Engineer: The target is PTS family cellobiose porter component IIA, from bacteria: MDEKVLEVCFQIITYVGTAKSMYIDAIQLAKQGEFEQAKDRIKQGEEAFVQGHNAHHSLLTKEMNGALSQTGLLLMHAEDQLMSAEGFRTIAEEFIAVYKRFEEGK

The starting design is a 64-residue minibinder: NLANESVDQGVAAAVESWSDEDLDKALAILKRIAKEDAEEGLTAGVELAESLIRVVQEQKRRQQ

In silico complex, binder last:
Amino acid sequence: MDEKVLEVCFQIITYVGTAKSMYIDAIQLAKQGEFEQAKDRIKQGEEAFVQGHNAHHSLLTKEMNGALSQTGLLLMHAEDQLMSAEGFRTIAEEFIAVYKRFEEGK
Amino acid sequence: NLANESVDQGVAAAVESWSDEDLDKALAILKRIAKEDAEEGLTAGVELAESLIRVVQEQKRRQQ
Repeated sequence: MDEKVLEVCFQIITYVGTAKSMYIDAIQLAKQGEFEQAKDRIKQGEEAFVQGHNAHHSLLTKEMNGALSQTGLLLMHAEDQLMSAEGFRTIAEEFIAVYKRFEEGK
Repeated sequence: NLANESVDQGVAAAVESWSDEDLDKALAILKRIAKEDAEEGLTAGVELAESLIRVVQEQKRRQQ
């Protein structure tokens, strides 16, 4: 397999998986009432996500079409994790808002 | 942890058919990523990269 394409695939997967982990951590912080820490954790996750998104974009703008077929399942997994992380960010932000309202409405 | 399980399972499925040479390339890449994340203080990134290293090492062991 083309080692550069393989490296980019793992960079996408690890950055985006890191972002997802941080978004899930933010929900747990909000459950504990740590709303400022939860907000900061979302920001940290977004910083990691941007790195994964940029790595993915660099792959698409380079003419690597022949090398992409060699990593097919790994690239497909990287792309499904990109979409999953965007969903987790949105859900985490909604849960922070929900827990914040719950604490305020007591 | 839940996020890592989904990532791990997808990588495990993807590497099942890989040659030993390609698995070695994956290990080298993942170790480099773990080192870079450690240098940046990105603990969650180190944990995920180490989890993926274990996935690839397990696949290499099964192919022996």

Where do they meet?

Analyst: Along a mostly helical surface of the target. The binder's first helix lies against target I13, K20, L73, L74, H77 and Q81. Its second covers target M1, L6, E7, F10, Q11 and T14, and its third reaches target T14 and G17. All structures and binding outcomes here are computed, not measured.

Engineer: Call the best design so far the parent. Do the binder substitutions N1->H, S6->E, V7->N and D37->N leave binding better or worse?

Analyst: Better, by prediction. Binder H1 hydrogen-bonds to target S21 and D25, where asparagine had no steady partner. E6 trades a hydrogen bond to target Q81 for a salt bridge with target K20. N7 adds a hydrogen bond to target H77, and N37 settles against target Y15. Better polar pairing may explain the gain, though no single substitution can take credit. This becomes the parent.

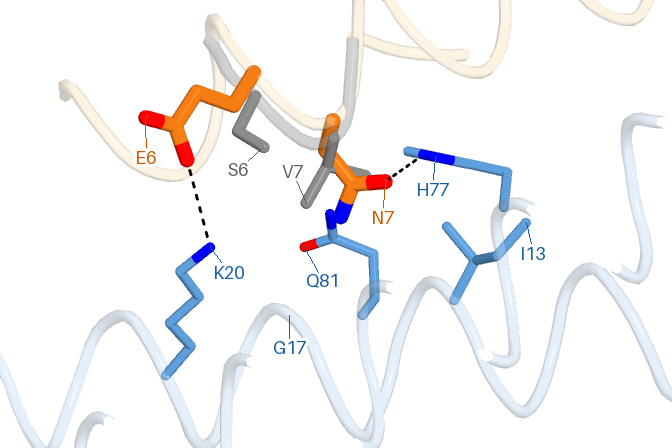
V7->N and S6->E near target K20, H77 and Q81, with old side chains gray, new ones orange and target residues blue. Throughout, dashed lines are the polar contacts of just the one model drawn; the description keeps to bonds found in a majority of the models.

Engineer: Is binding lost with A14->L and E40->M?

Analyst: Yes, predicted binding declines sharply. In the parent, binder A14 nestles against target L73 and L74, and E40 hydrogen-bonds to target Y15. The variant has no reliable bound arrangement, so crowding by the larger leucine is only an inference.

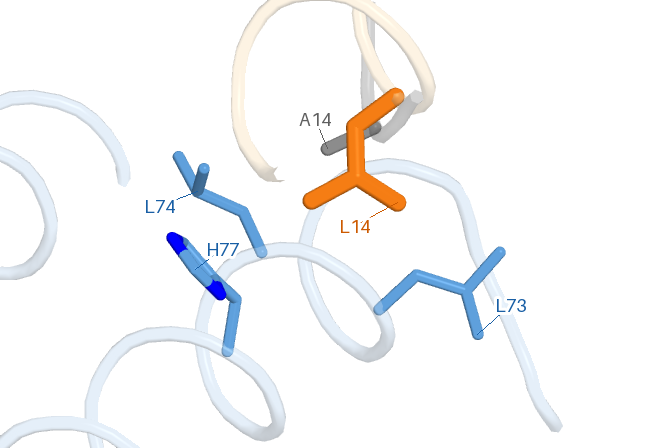
A14->L beside target L73, L74 and H77.

Engineer: Do I29->L and A44->I make the binder stick better?

Analyst: No, modelled binding is much worse. Binder residue 29 keeps target L6 and E7 but loses F10. I44 reaches target T18 and M22, where alanine only grazed T18, while binder L48 loses target T14. Leucine branches differently from isoleucine and may fit less well.

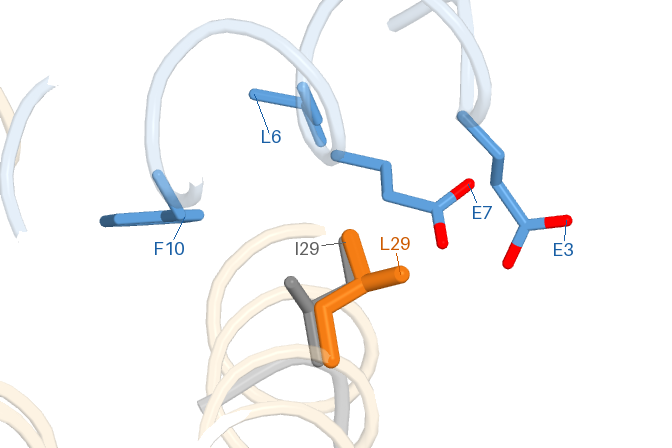
I29->L among target L6, E7 and F10.

Engineer: Would A14->Y with I29->Y be a stronger or weaker candidate?

Analyst: Far weaker, the prediction suggests. Binder A14 normally meets target L73 and L74, and I29 meets target L6, E7 and F10. Aromatic rings may be too bulky for these spots, but there is no dependable placement to inspect.

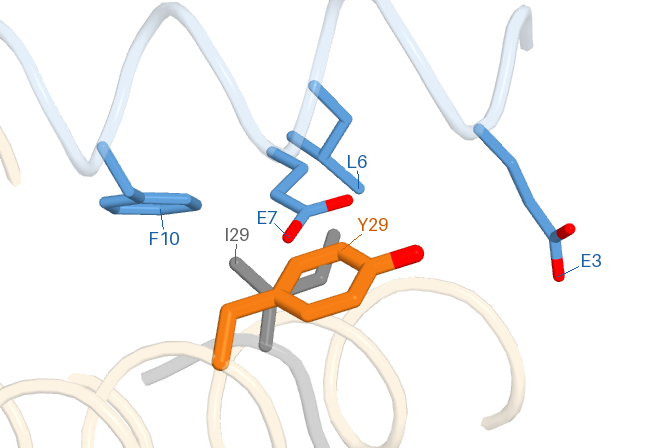
I29->Y among target L6, E7 and F10.

Engineer: What's the predicted effect of V11->I and I29->L?

Analyst: Negative, and strongly so. Binder I11 keeps target I13 and adds H77, while L29 retains all of isoleucine's partners, this time including target F10. Elsewhere, binder N7 and D22 lose hydrogen bonds to target H77 and M1, and N37 leaves target Y15. Small shape changes may shift how the helices sit.

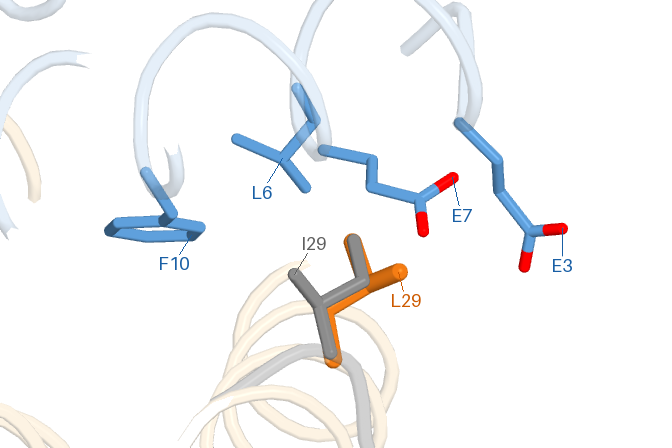
I29->L with target E3, L6, E7 and F10.

Engineer: Is it correct that D8->A with A26->S outperforms the parent?

Analyst: Yes, it is predicted to. Binder residue 8 has no steady target contact in either form, residue 26 rests on target F10 in both, and W18 loses its contact with target F10. These contacts don't explain the gain. Both substitutions carry forward.

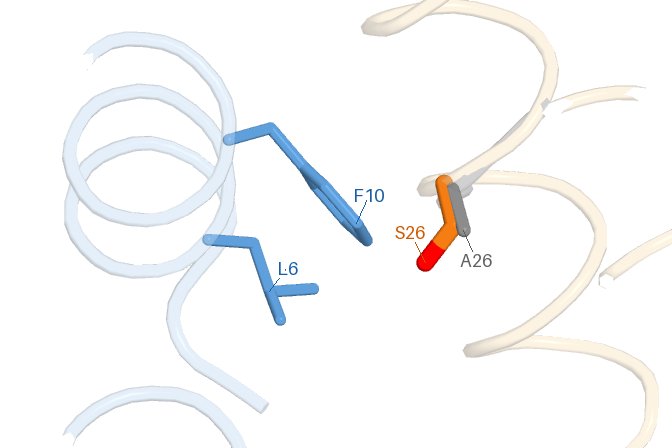
A26->S beside target L6 and F10.

Engineer: Tell me whether E6->I, I29->T, R32->M and A44->M leave binding better or worse.

Analyst: Much worse, as modelled. The binder gives up salt bridges from E6 to target K20 and from R32 to target E3 and E7. T29 keeps isoleucine's partners with less nonpolar surface. M44 gains packing against target S21, M22 and D25, apparently too little to compensate.

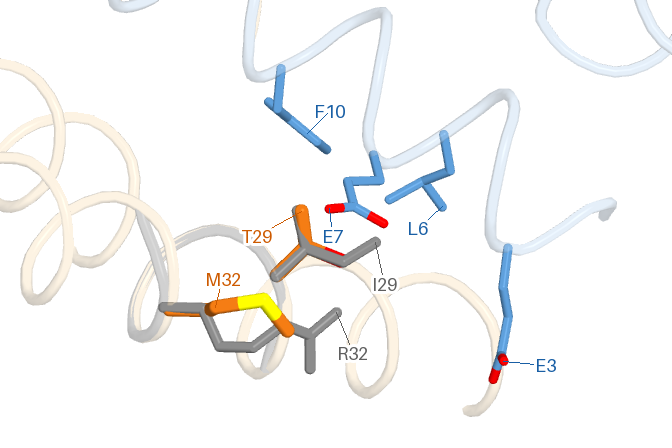
I29->T and R32->M near target E3, L6, E7 and F10.

Engineer: Is binding lost with A3->S and K25->E?

Analyst: Yes, it is expected to decline. Binder A3 rested on target K20, which serine only brushes. K25 hydrogen-bonded to the backbone of target M1; glutamate loses that bond and puts a negative charge near target E3, so repulsion plausibly contributes.

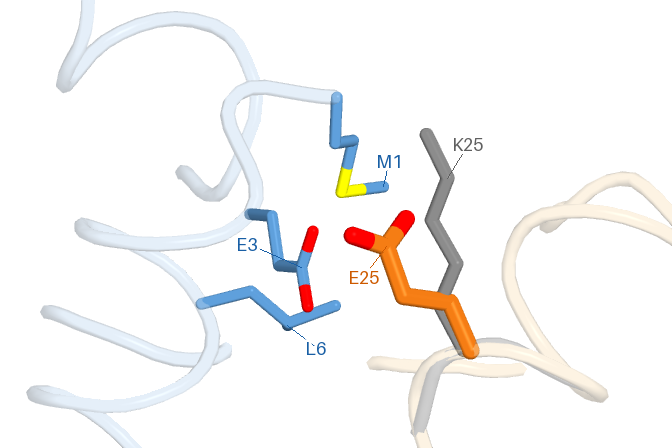
K25->E near target M1, E3 and L6.

Engineer: Do N7->D, D22->S, E40->D and L42->D improve the binder's hold?

Analyst: No, they greatly weaken it in the prediction. Binder D7 still hydrogen-bonds to target H77, but S22 loses aspartate's bond to the backbone of target M1. Binder residues 37, 40 and 42 all let go of target Y15. The shorter D40 may not reach that tyrosine, and charged D42 is probably a poor partner for its ring.

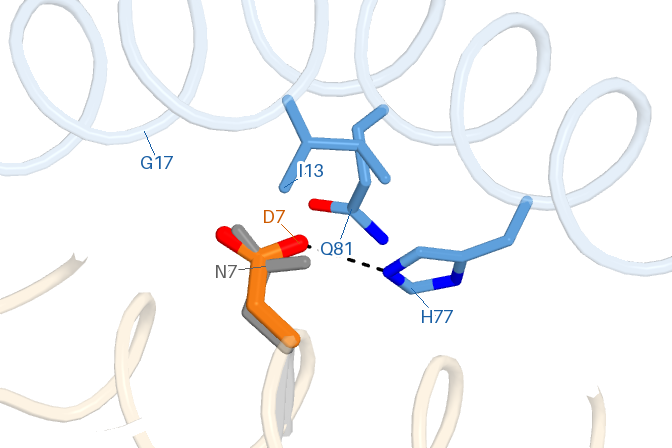
N7->D near target I13, H77 and Q81.

Engineer: Is a design with G10->A, N37->Q, E40->H and L42->Q stronger or weaker?

Analyst: Weaker, it seems from the model. Binder A10 meets target H77 more fully than glycine did, and Q37 stays on target Y15. However, H40 and Q42 lose the parent's hydrogen bond and packing with that tyrosine, which may outweigh the added contact.

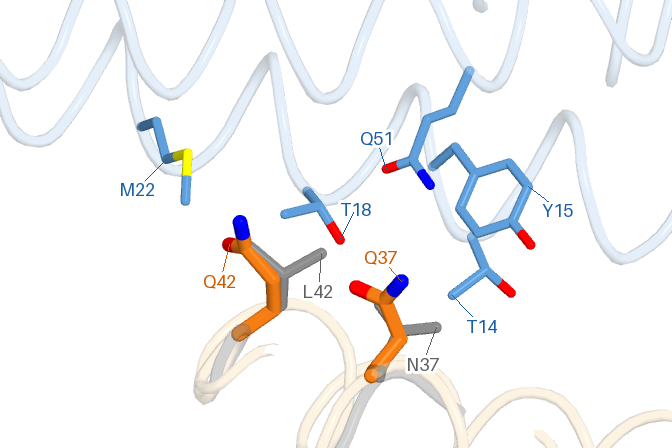
N37->Q and L42->Q near target Y15, T18 and M22.

Engineer: What's the effect of V11->N and L30->Y?

Analyst: Strongly negative for predicted binding. In the parent, binder V11 lightly touches target F10, I13, L74 and H77, and L30 leans on target F10. The variant cannot be placed with confidence. A polar amide in mostly nonpolar surroundings, a bulky tyrosine, or both could be responsible.

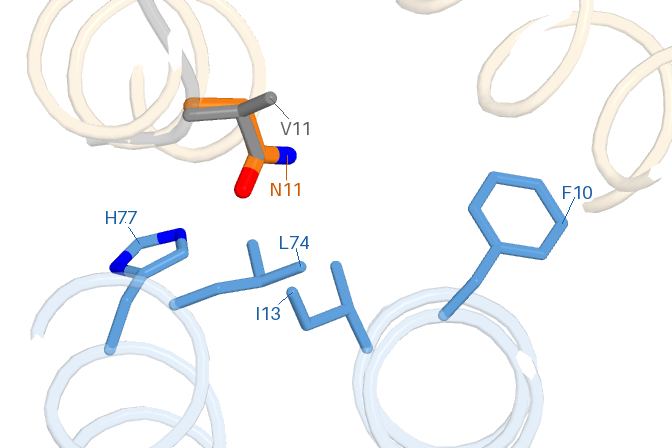
V11->N among target F10, I13, L74 and H77.

Engineer: Is it fair to say A14->V with I29->E outperforms the parent?

Analyst: No, it is predicted to underperform badly. No trustworthy complex emerges. Valine may crowd target L73 and L74, where alanine fits. Glutamate would bring a charge to isoleucine's place against target L6 and F10, next to the target's acidic E7.

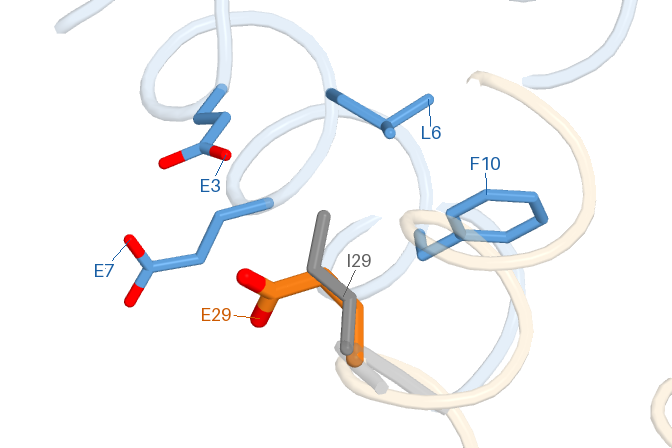
I29->E near target E3, L6, E7 and F10.

Engineer: Is binding better or worse with H1->N, A3->T, N7->V and A14->V?

Analyst: Far worse, by prediction. Binder N1 swaps histidine's packing on target S21 and I24 for a hydrogen bond to that serine, and T3 adds target I24 and F88. V7 bonds to target H77 only through its own backbone. V14 still touches target L73 and L74, so valine can be accommodated, though perhaps at a cost.

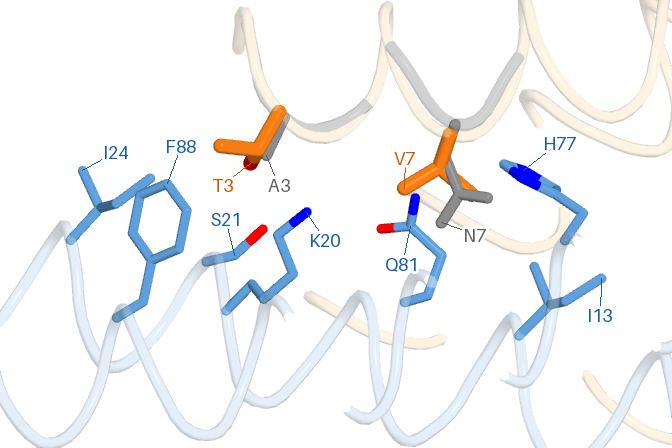
A3->T and N7->V near target K20, I24, H77, Q81 and F88.

Engineer: Is binding lost with R32->K and L48->S?

Analyst: Yes, computed binding falls steeply. Binder R32 pairs with target E3 and E7, whereas lysine holds only E7. S48 replaces leucine's packing on target T14 and G17 with a hydrogen bond to that threonine's backbone. The contacts with target Y15 also disappear, suggesting that the neighboring stretch of binder shifts.

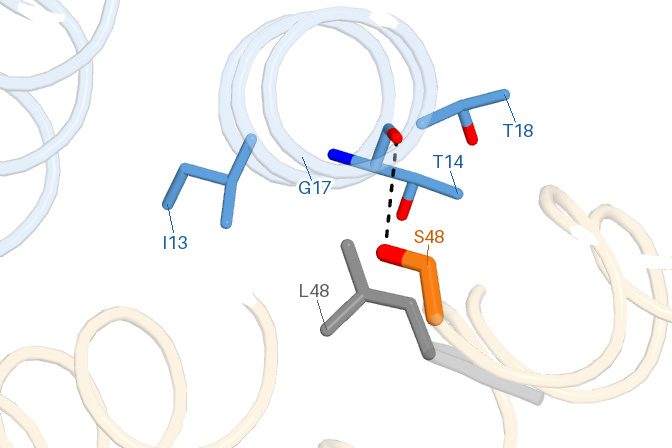
L48->S near target I13, T14, G17 and T18.

Engineer: Do N7->T and I33->Y make it stick better?

Analyst: No, binding is predicted to be much worse. Binder T7 hydrogen-bonds to target Q81 and, through its backbone, to target H77. I33 spanned target F10, Q11 and T14, but tyrosine keeps only T14, and binder N37, E40 and L42 lose target Y15. The ring may push that end of the second helix away.

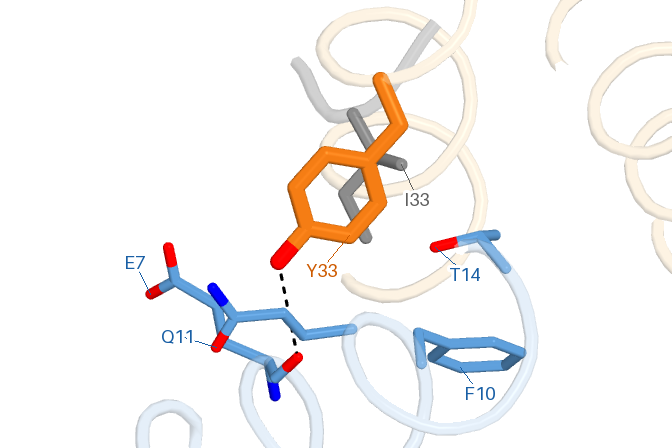
I33->Y near target F10, Q11 and T14.

Engineer: Would G10->R, N37->A, E47->T and L48->S give a stronger or weaker candidate?

Analyst: Much weaker, as computed. Binder R10 gains a salt bridge with target D80, but A37 merely skims target Y15, and S48 gives up leucine's packing on target T14 and G17. Binder residue 47 has no steady contact either way. The lost packing probably outweighs the new charge pair.

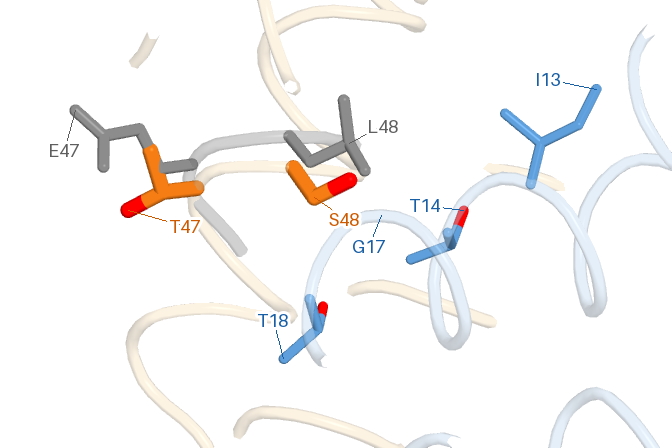
L48->S and E47->T with target I13, T14, G17 and T18.

Engineer: What's the effect of L2->P and L30->E?

Analyst: Positive, the prediction says. Binder residue 2 has no steady contact before or after. E30 exchanges leucine's packing on target F10 for a hydrogen bond to target T14. Binder N7 gains a hydrogen bond to the backbone of target I13, and N37 one to target Y15, while binder E40 and L42 leave that tyrosine. The new bonds may help, as may proline at the start of a helix. Both substitutions are kept.

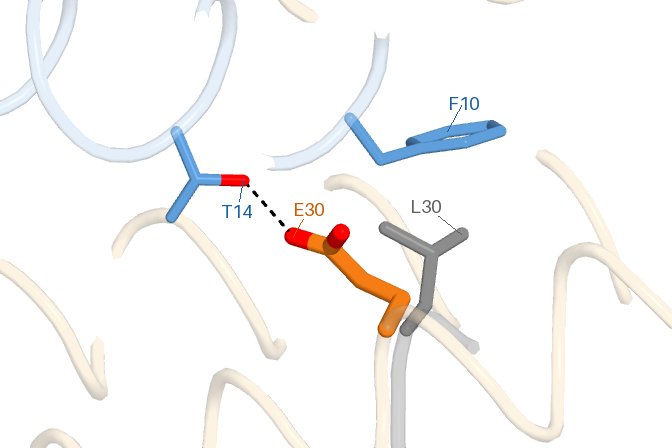
L30->E beside target F10 and T14.

Engineer: Which design is best overall?

Analyst: That one, with predicted binding far better than the start and a confidently modelled interface. It carries N1->H, L2->P, S6->E, V7->N, D8->A, A26->S, L30->E and D37->N.

Its sequence is: HPANEENAQGVAAAVESWSDEDLDKSLAIEKRIAKENAEEGLTAGVELAESLIRVVQEQKRRQQ

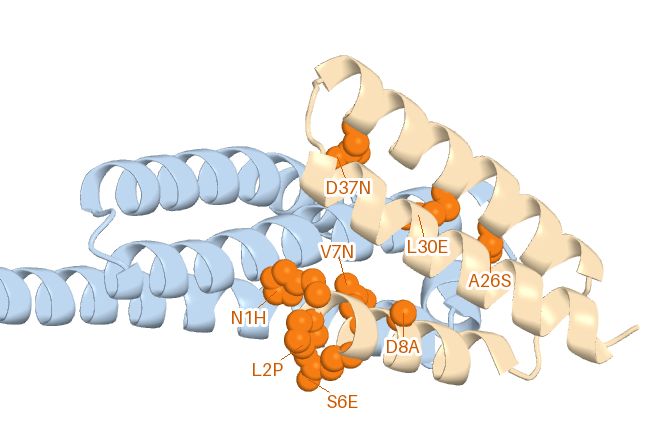
The final complex, with the target pale blue, the binder pale orange and side chains that differ from the start as orange spheres.

Engineer: So what does this target want from a binder?

Analyst: The predictions favor a closely fitted nonpolar center, although substitutions always come in groups here, so each position's role is inferred. That means a small binder A14 against target L73 and L74, with binder V11 and W18 alongside. It also means isoleucines at binder 29 and 33 around target F10, and leucine at binder 48 over target T14 and G17.

Around that center they favor matched polar partners: binder H1 for target S21 and D25, N7 for target H77, E30 for target T14, and N37 for target Y15. Binder E6 complements target K20, R32 suits the target's acidic E3 and E7, and binder D22 and K25 hold the backbone of target M1.

They disfavor designs that enlarge binder 14, replace binder I29 even with leucine, put tyrosine at binder 30 or 33, shrink binder 48 to serine, or bring negative charge near target E3 and E7. Extra contacts from binder 10 or 44 do not rescue predicted binding when established packing or salt bridges are given up.